Biochemist: What surface does this minibinder cover on its target, an archaeal gamma-butyrobetaine hydroxylase-like N-terminal domain-containing protein?

The target sequence is MVEMANIPELTELERRDVDLILRYADSTEYVIDYITLRLRCPCANCDPRRETDARQEEFEAEVRLQRNEKPAVEKVGHFGLRFKFDGRGCNTGIYGFDLLHSIGKSTNSD

The starting binder is NREYEEKKREAERLLRTSPRFRELYEIKMAMEDMIDEALEKYGDYELARRLMKIYNRFVQIGEDEFGDAFFYSPYYDLLRIQ

Predicted structure:
Amino acid sequence: MVEMANIPELTELERRDVDLILRYADSTEYVIDYITLRLRCPCANCDPRRETDARQEEFEAEVRLQRNEKPAVEKVGHFGLRFKFDGRGCNTGIYGFDLLHSIGKSTNSD
Amino acid sequence: NREYEEKKREAERLLRTSPRFRELYEIKMAMEDMIDEALEKYGDYELARRLMKIYNRFVQIGEDEFGDAFFYSPYYDLLRIQ
């Protein structure tokens, strides 16, 4: 298990036209484009789409064809955020703050 | 936020009028509390992640039956969303 106990507090989320900025209490900032966010969606419909390379390729093709713009965002419990994308995009994904930090860290050079 | 208030209003109506909505909603909130506890009290990220997978499946069932009102969350805190 990867050590996740020291995730800083997320203090601000800014939604831009094609990506979002995560700003943390320790002044860390990560940028995550919506396609990347969608491809890491943990919901029950999306999670199986990453099980094989073939499924992943199909999943990527579908997500890239969808409109992936400025989603509605809701806090869920004290542990995560739900992102709701318009149209045929996924709107049931609930991302734990640990997952959001992991995505942000893995997709940014710092 | 108008969408949040509409969702809140419908959820509150269903809590008063639908025993099935109330039962499922109470289970949802209990699962949220368990995930919060796993993270905050025990620092058990693996357990929290497994619970979140189950939670995600459960809320999808509730949303399929009751729509967006099932996602109503009373937790509105200091995180700024812009």
């Amino acid at each position: 298990m990867v050590e996740m106990a020291n995730i800083p507090e997320l203090t601000e989320l800014e939604r831009r036209d094609v990506d979002l900025i995560l700003r943390y209490a320790d002044s860390t900032e990560y940028v995550i484009d919506y396609i990347t966010l969608r491809l890491r969606c943990p919901c029950a419909n999306c999670d199986p789409r990453r099980e094989t390379d073939a499924r992943q390729e199909e999943f990527e093709a579908e997500v890239r064809l969808q409109r992936n713009e400025k989603p509605a965002v809701e806090k869920v419990g004290h542990f995560g955020l739900r992102f709701k994308f318009d149209g045929r995009g996924c709107n049931t994904g609930i991302y734990g703050f640990d997952l959001l930090h992991s995505i942000g860290k893995s997709t940014n050079s710092d | 936020n108008r969408e949040y208030e509409e969702k809140k209003r419908e959820a509150e109506r269903l809590l008063r009028t639908s025993p099935r909505f109330r039962e499922l909603y109470e289970i949802k909130m209990a699962m949220e509390d368990m995930i919060d506890e796993a993270l905050e009290k025990y620092g058990d990220y693996e357990l929290a992640r497994r619970l979140m997978k189950i939670y995600n499946r459960f809320v999808q069932i509730g949303e399929d039956e009751f729509g967006d009102a099932f996602f109503y969350s009373p937790y509105y805190d200091l995180l700024r969303i812009q």

Structural biologist: Its helices cover a hydrophobic patch around target Val76, Phe79 and Ile94, while its tail pairs with the target strand from Thr11 to Arg15. These structures and all effects on binding are a model's presumably reasonable predictions, not measurements. Each trial mutates the template, meaning the best binder so far.

Biochemist: What does Arg80→Phe do?

Structural biologist: Arg80, in the tail, pairs its backbone with target Thr11 and Leu13 and rests against Glu12. The mutation is predicted to be harmless but no improvement, so the template stays. Phenylalanine keeps the Glu12 and Leu13 contacts, suggesting that the positive charge is dispensable.

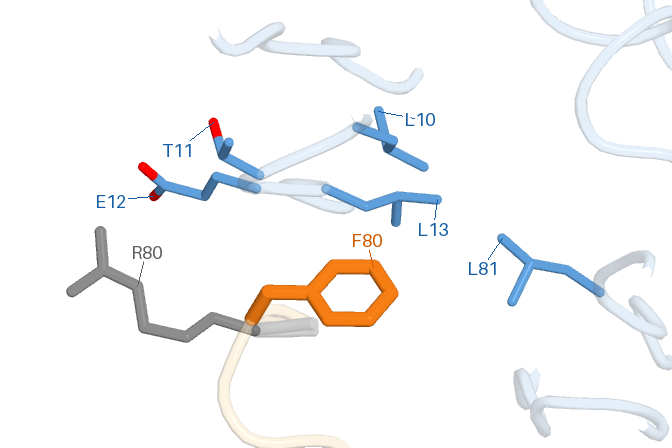
Arg80→Phe near target Thr11, Glu12 and Leu13, with the old side chain gray, the new one orange and target residues blue. Each close-up shows one of several predicted models, with close polar atoms joined by dashes; the text counts only contacts that most of the models share.

Biochemist: And Arg80→Gly, removing the side chain that lies against target Glu12?

Structural biologist: It is expected to make little difference. The backbone bond to target Leu13 survives, so this position probably contributes mainly through strand pairing.

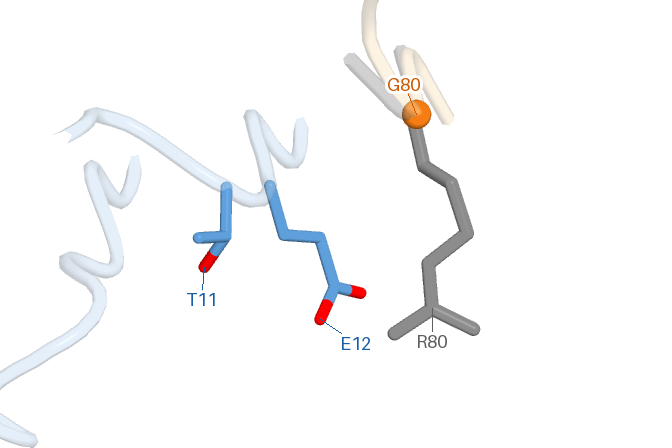
Arg80→Gly beside target Thr11 and Glu12.

Biochemist: What about Glu32→Phe, in the second helix?

Structural biologist: Glu32 touches target Val76 and Phe79 and hydrogen-bonds to the Gly77 backbone. The mutation is expected to hurt. No reliable pose emerges, though one possible reason is that phenylalanine cannot supply that hydrogen bond.

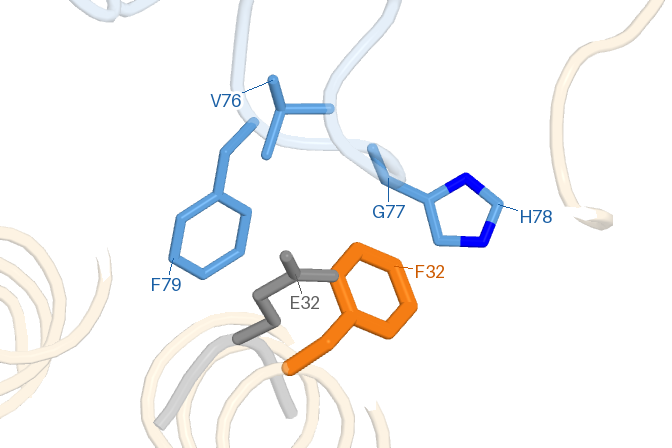
Glu32→Phe beside target Val76, Gly77, His78 and Phe79.

Biochemist: How does Asp68→Gln fare?

Structural biologist: Asp68, in a loop, forms a salt bridge with target Lys84. The change is predicted to be neutral. Glutamine only grazes that lysine, so this particular bridge seems to matter little.

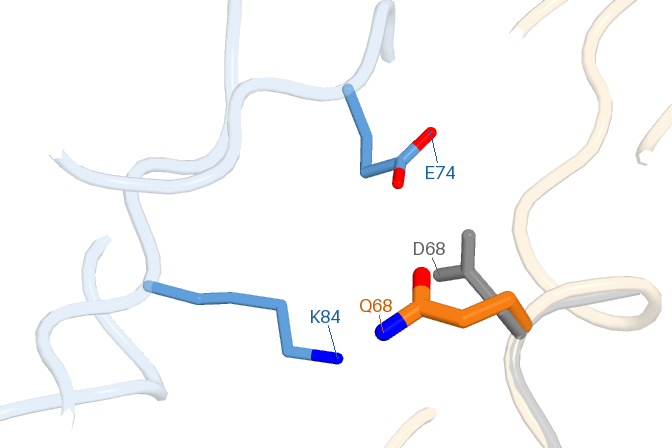
Asp68→Gln near target Glu74 and Lys84, with the old binder laid onto the new pose.

Biochemist: And Tyr76→Ser?

Structural biologist: Tyr76 is a loop residue with no consistent target contact. Serine is expected to help greatly, and this design becomes the template. It hydrogen-bonds to target Glu74 and the Lys75 backbone, probably because its short side chain places a hydroxyl where tyrosine cannot. Elsewhere, binder Asn56 gains a bond to the target Thr92 backbone, while binder Lys53 loses its bridge to target Asp47.

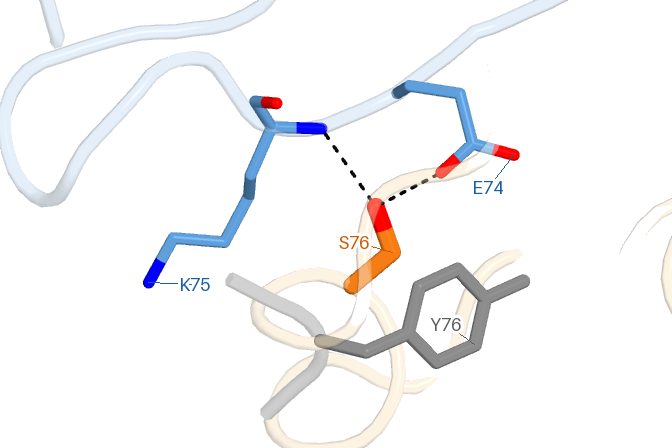
Tyr76→Ser beside target Glu74 and Lys75.

Biochemist: What happens with Gln60→Tyr/Phe71→Met?

Structural biologist: Gln60, in the third helix, brushes target Asn91, while loop residue Phe71 lies against target Ala72, Val73, Glu74, Arg82 and Lys84. The pair is far inferior by the score. Tyrosine reaches target Ala44 and Asn45, methionine lacks the Val73 and Glu74 contacts, and the binder shifts. Either the added bulk or the lost ring could be responsible.

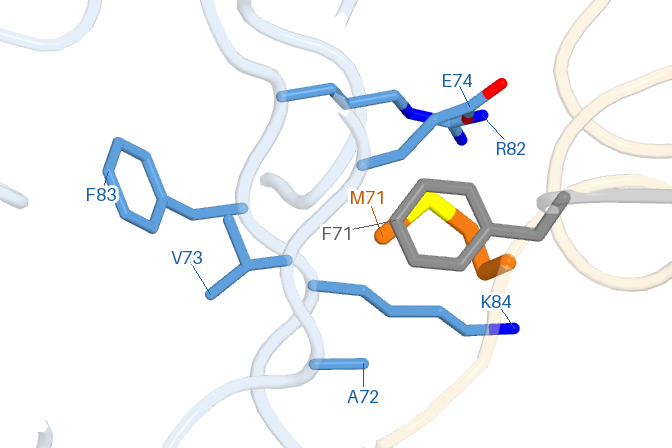
Phe71→Met among target Ala72, Val73, Glu74, Arg82 and Lys84.

Biochemist: And Tyr55→Glu/Glu63→Met, both in the third helix?

Structural biologist: Tyr55 covers target Val76 and Ile94, and Glu63 bridges to target Arg82 and Lys84. Together the mutations are predicted to be very harmful. The binder cannot be placed with confidence. Putting a charge against a hydrophobic patch is a plausible cause, but so is losing the salt bridges.

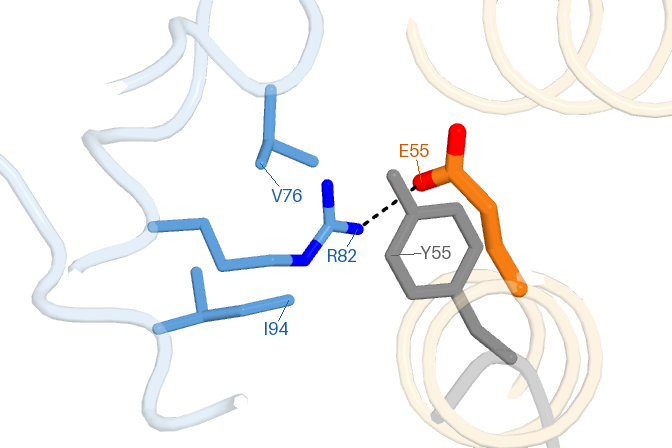
Tyr55→Glu near target Val76, Arg82 and Ile94.

Biochemist: What about Gln60→Tyr alone, at the position that brushes target Asn91?

Structural biologist: It is expected to hurt. The ring meets target Ala44, Asn45 and Thr92, but the pose moves and binder Asn56 loses its bond to Thr92, so tyrosine may be too bulky. The earlier pair fares worse, suggesting that Phe71→Met adds a cost there.

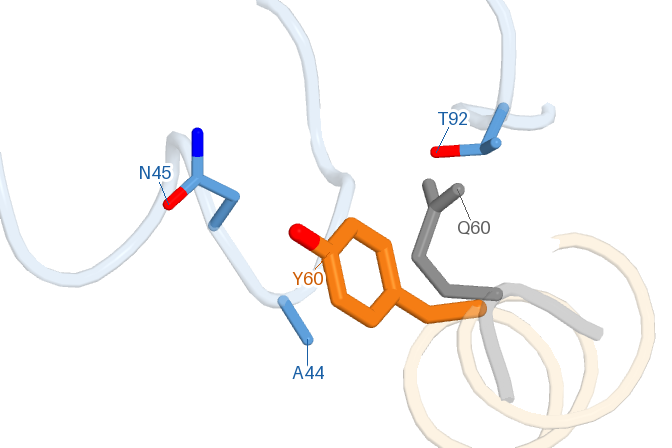
Gln60→Tyr near target Ala44, Asn45 and Thr92, with the old binder laid onto the new pose.

Biochemist: How does Leu39→Met/Gln82→Val do?

Structural biologist: Leu39, in the second helix, touches target Phe79. Gln82 lies against target Glu12 and Glu14 and pairs its backbone with Leu13 and Arg15. By the score, this design is far inferior. All those contacts persist, so they leave the drop unexplained.

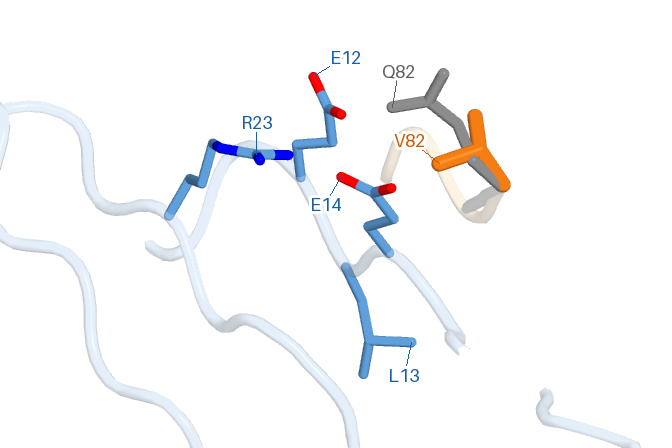
Gln82→Val near target Glu12, Leu13, Glu14 and Arg23.

Biochemist: And Val59→Ala?

Structural biologist: Val59, in the third helix, only just reaches target Arg82. Trimming it is predicted to be very harmful. Alanine grazes target Ile94, the binder shifts, and hydrogen bonds to the target Gly77 and Thr92 backbones disappear. Valine may provide bulk that holds the helix in place.

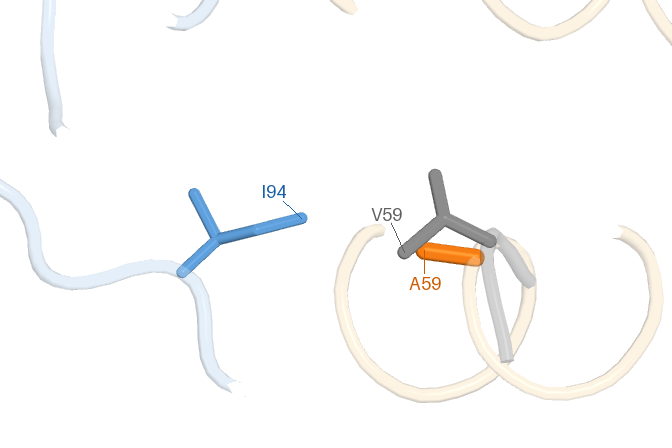
Val59→Ala near target Ile94, with the old binder laid onto the new pose.

Biochemist: What about Leu79→Met/Gln82→His?

Structural biologist: Leu79 nestles among target Leu10, Thr11, Glu12, Lys75 and Leu81, and Gln82 pairs with the target strand. The mutations are predicted to be harmless, without displacing the template. Methionine keeps the Leu10 to Glu12 contacts, while histidine preserves the pairing and hydrogen-bonds to Glu12. Both positions appear to allow some variation.

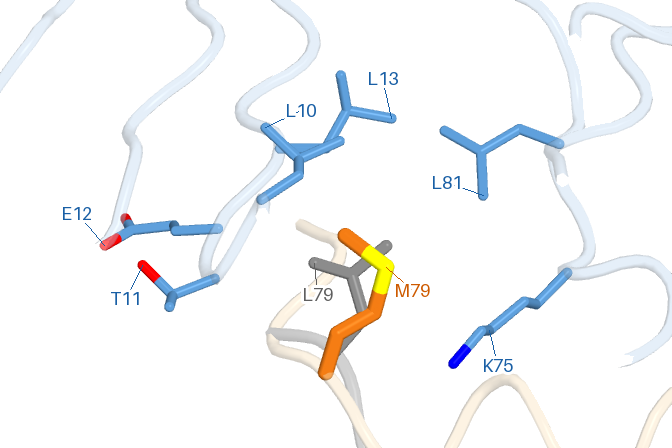
Leu79→Met among target Leu10, Thr11, Glu12, Lys75 and Leu81.

Biochemist: And Ile81→Leu?

Structural biologist: Ile81, in the tail strand, presses against target Val73. The swap is expected to hurt badly, and it leaves no dependable pose. Isoleucine branches next to the backbone, which favors strands, so shape may matter here as well as hydrophobicity.

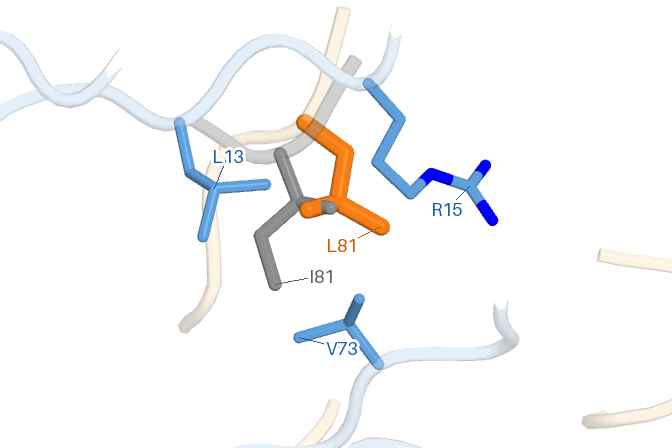
Ile81→Leu near target Leu13, Arg15 and Val73.

Biochemist: What does Leu39→Met do alone, where leucine touches target Phe79?

Structural biologist: It is predicted to be very harmful. Methionine still touches Phe79, so the contacts offer no explanation, though its flexible chain may fit less well. This mutation could account for the drop with Leu39→Met/Gln82→Val, leaving the valine's effect unknown.

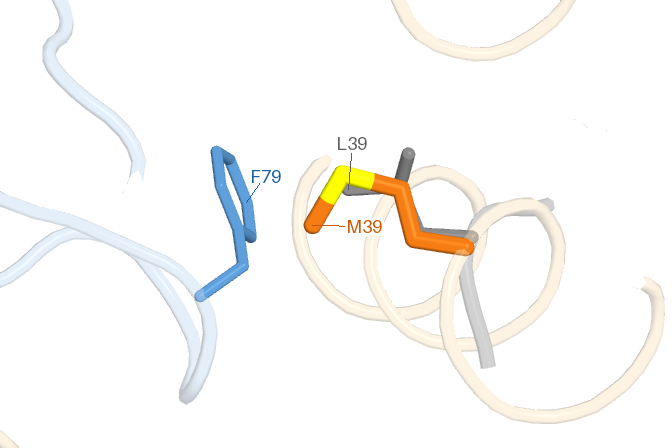
Leu39→Met beside target Phe79.

Biochemist: How about Tyr45→Glu?

Structural biologist: In the template, Tyr45 of the third helix has no lasting target contact. The mutant is far inferior by the score. Glutamate finds no steady partner either, while binder Lys7 and Ser76 lose their bonds to target Glu74, and binder Glu63 its bridge to target Arg82. The effect is presumably indirect, perhaps through the binder's own packing.

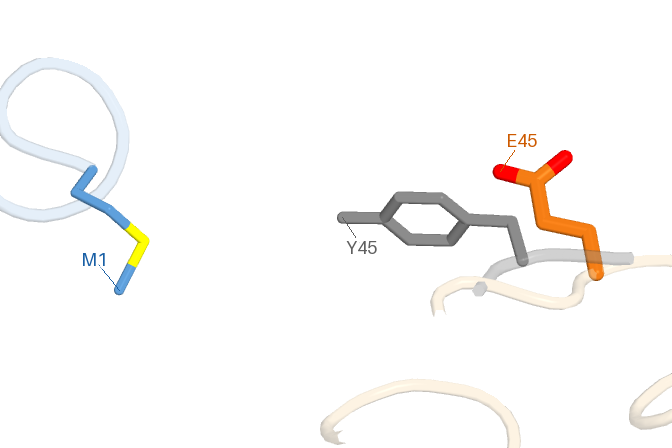
Tyr45→Glu with target Met1.

Biochemist: And Glu63→Tyr/Asp68→Glu?

Structural biologist: Glu63 forms salt bridges with target Arg82 and Lys84, and Asp68 with Lys84. The pair is predicted to be helpful and joins Ser76 in the template. Tyrosine hydrogen-bonds to target Asn91 and leans on Thr92, while the longer Glu68 reaches both Arg82 and Lys84, despite the like charge of target Glu74 nearby. The pose shifts, and binder Glu32 lets go of target Val76 and Gly77. Glu68 may take over the charge pairing while tyrosine adds contacts, but neither mutation is tested alone.

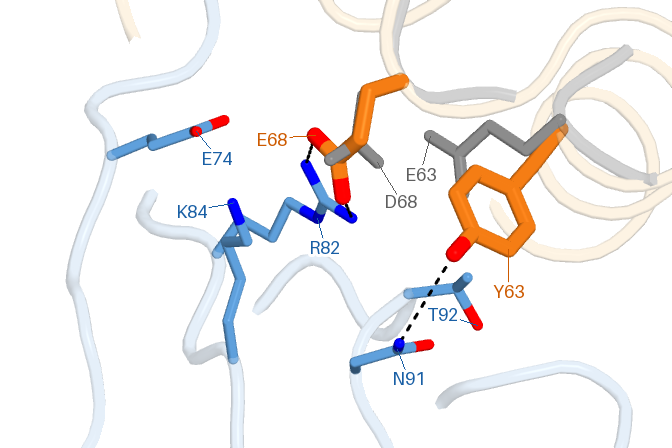
Glu63→Tyr/Asp68→Glu near target Glu74, Arg82, Lys84, Asn91 and Thr92, with the old binder laid onto the new pose.

Biochemist: What happens with Tyr75→Lys/Leu79→Ile?

Structural biologist: Loop residue Tyr75 rests on target Gly77 and His78, and Leu79 on target Leu10, Thr11, Glu12 and Leu81. Little change is expected, so the template stays. Lysine makes no stable contact, while isoleucine touches target Leu10, Glu12 and Phe97. The ring may be dispensable, or a new bridge from binder Arg49 to target Asp98 may compensate.

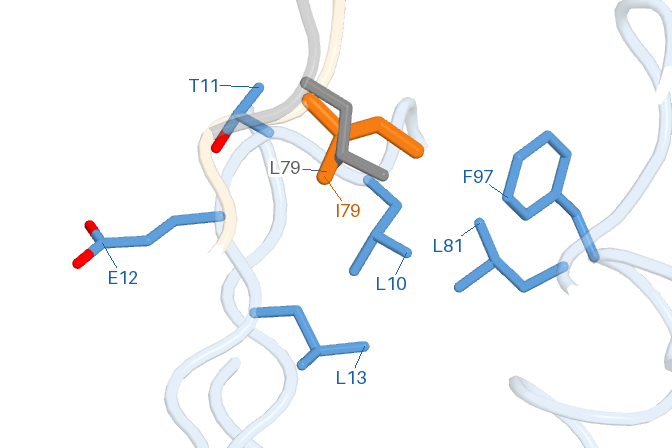
Leu79→Ile among target Leu10, Glu12, Leu81 and Phe97.

Biochemist: And Leu79→Ile alone, in that site between target Leu10 and Leu81?

Structural biologist: It is predicted to be neutral and is not carried forward. Isoleucine again trades target Thr11 and Leu81 for Phe97, and its backbone bonds to target Lys75. The site seems to accept several hydrophobic side chains of similar size.

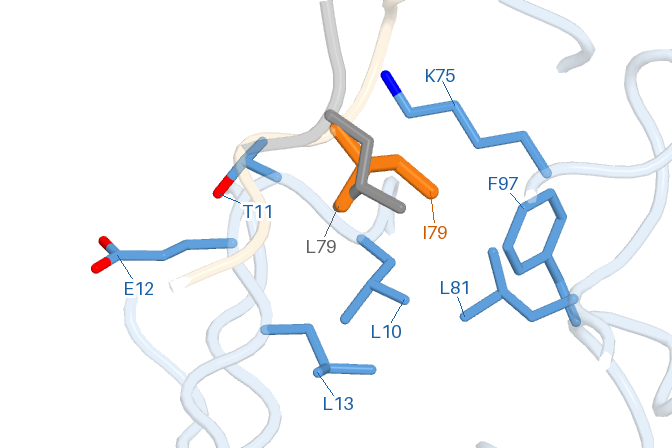
Leu79→Ile among target Leu10, Glu12, Lys75, Leu81 and Phe97.

Biochemist: Which design is best overall?

Structural biologist: The one carrying Glu63→Tyr/Asp68→Glu/Tyr76→Ser. It is far superior to the start by the score, and its interface is predicted with confidence.

Its sequence is NREYEEKKREAERLLRTSPRFRELYEIKMAMEDMIDEALEKYGDYELARRLMKIYNRFVQIGYDEFGEAFFYSPYSDLLRIQ

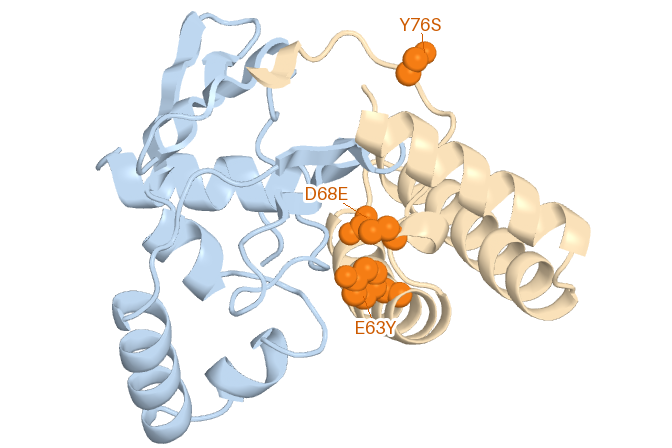
The whole final complex, with the target pale blue, the binder pale orange and the side chains of Tyr63, Glu68 and Ser76 as orange spheres.

Biochemist: So what does this target want from a binder?

Structural biologist: The predictions favor hydrophobic cover for target Val76, Phe79 and Ile94, supplied by binder Ile35, Met52 and Tyr55, and a tail that pairs with the target strand while setting Ile81 against target Val73. They favor a small hydroxyl side chain, serine, at binder position 76. They also favor tyrosine at 63, facing target Asn91 and Thr92, together with glutamate at 68, facing target Arg82 and Lys84.

Binder position 80 tolerates very different side chains, and 79 accepts other medium-sized hydrophobic ones. The predictions argue against phenylalanine at 32, tyrosine at 60 and glutamate at 45, and, less certainly, against replacing the rings at 55 and 71. Even conservative replacements of binder Leu39, Val59 and Ile81 are expected to hurt badly, so those side chains are best kept.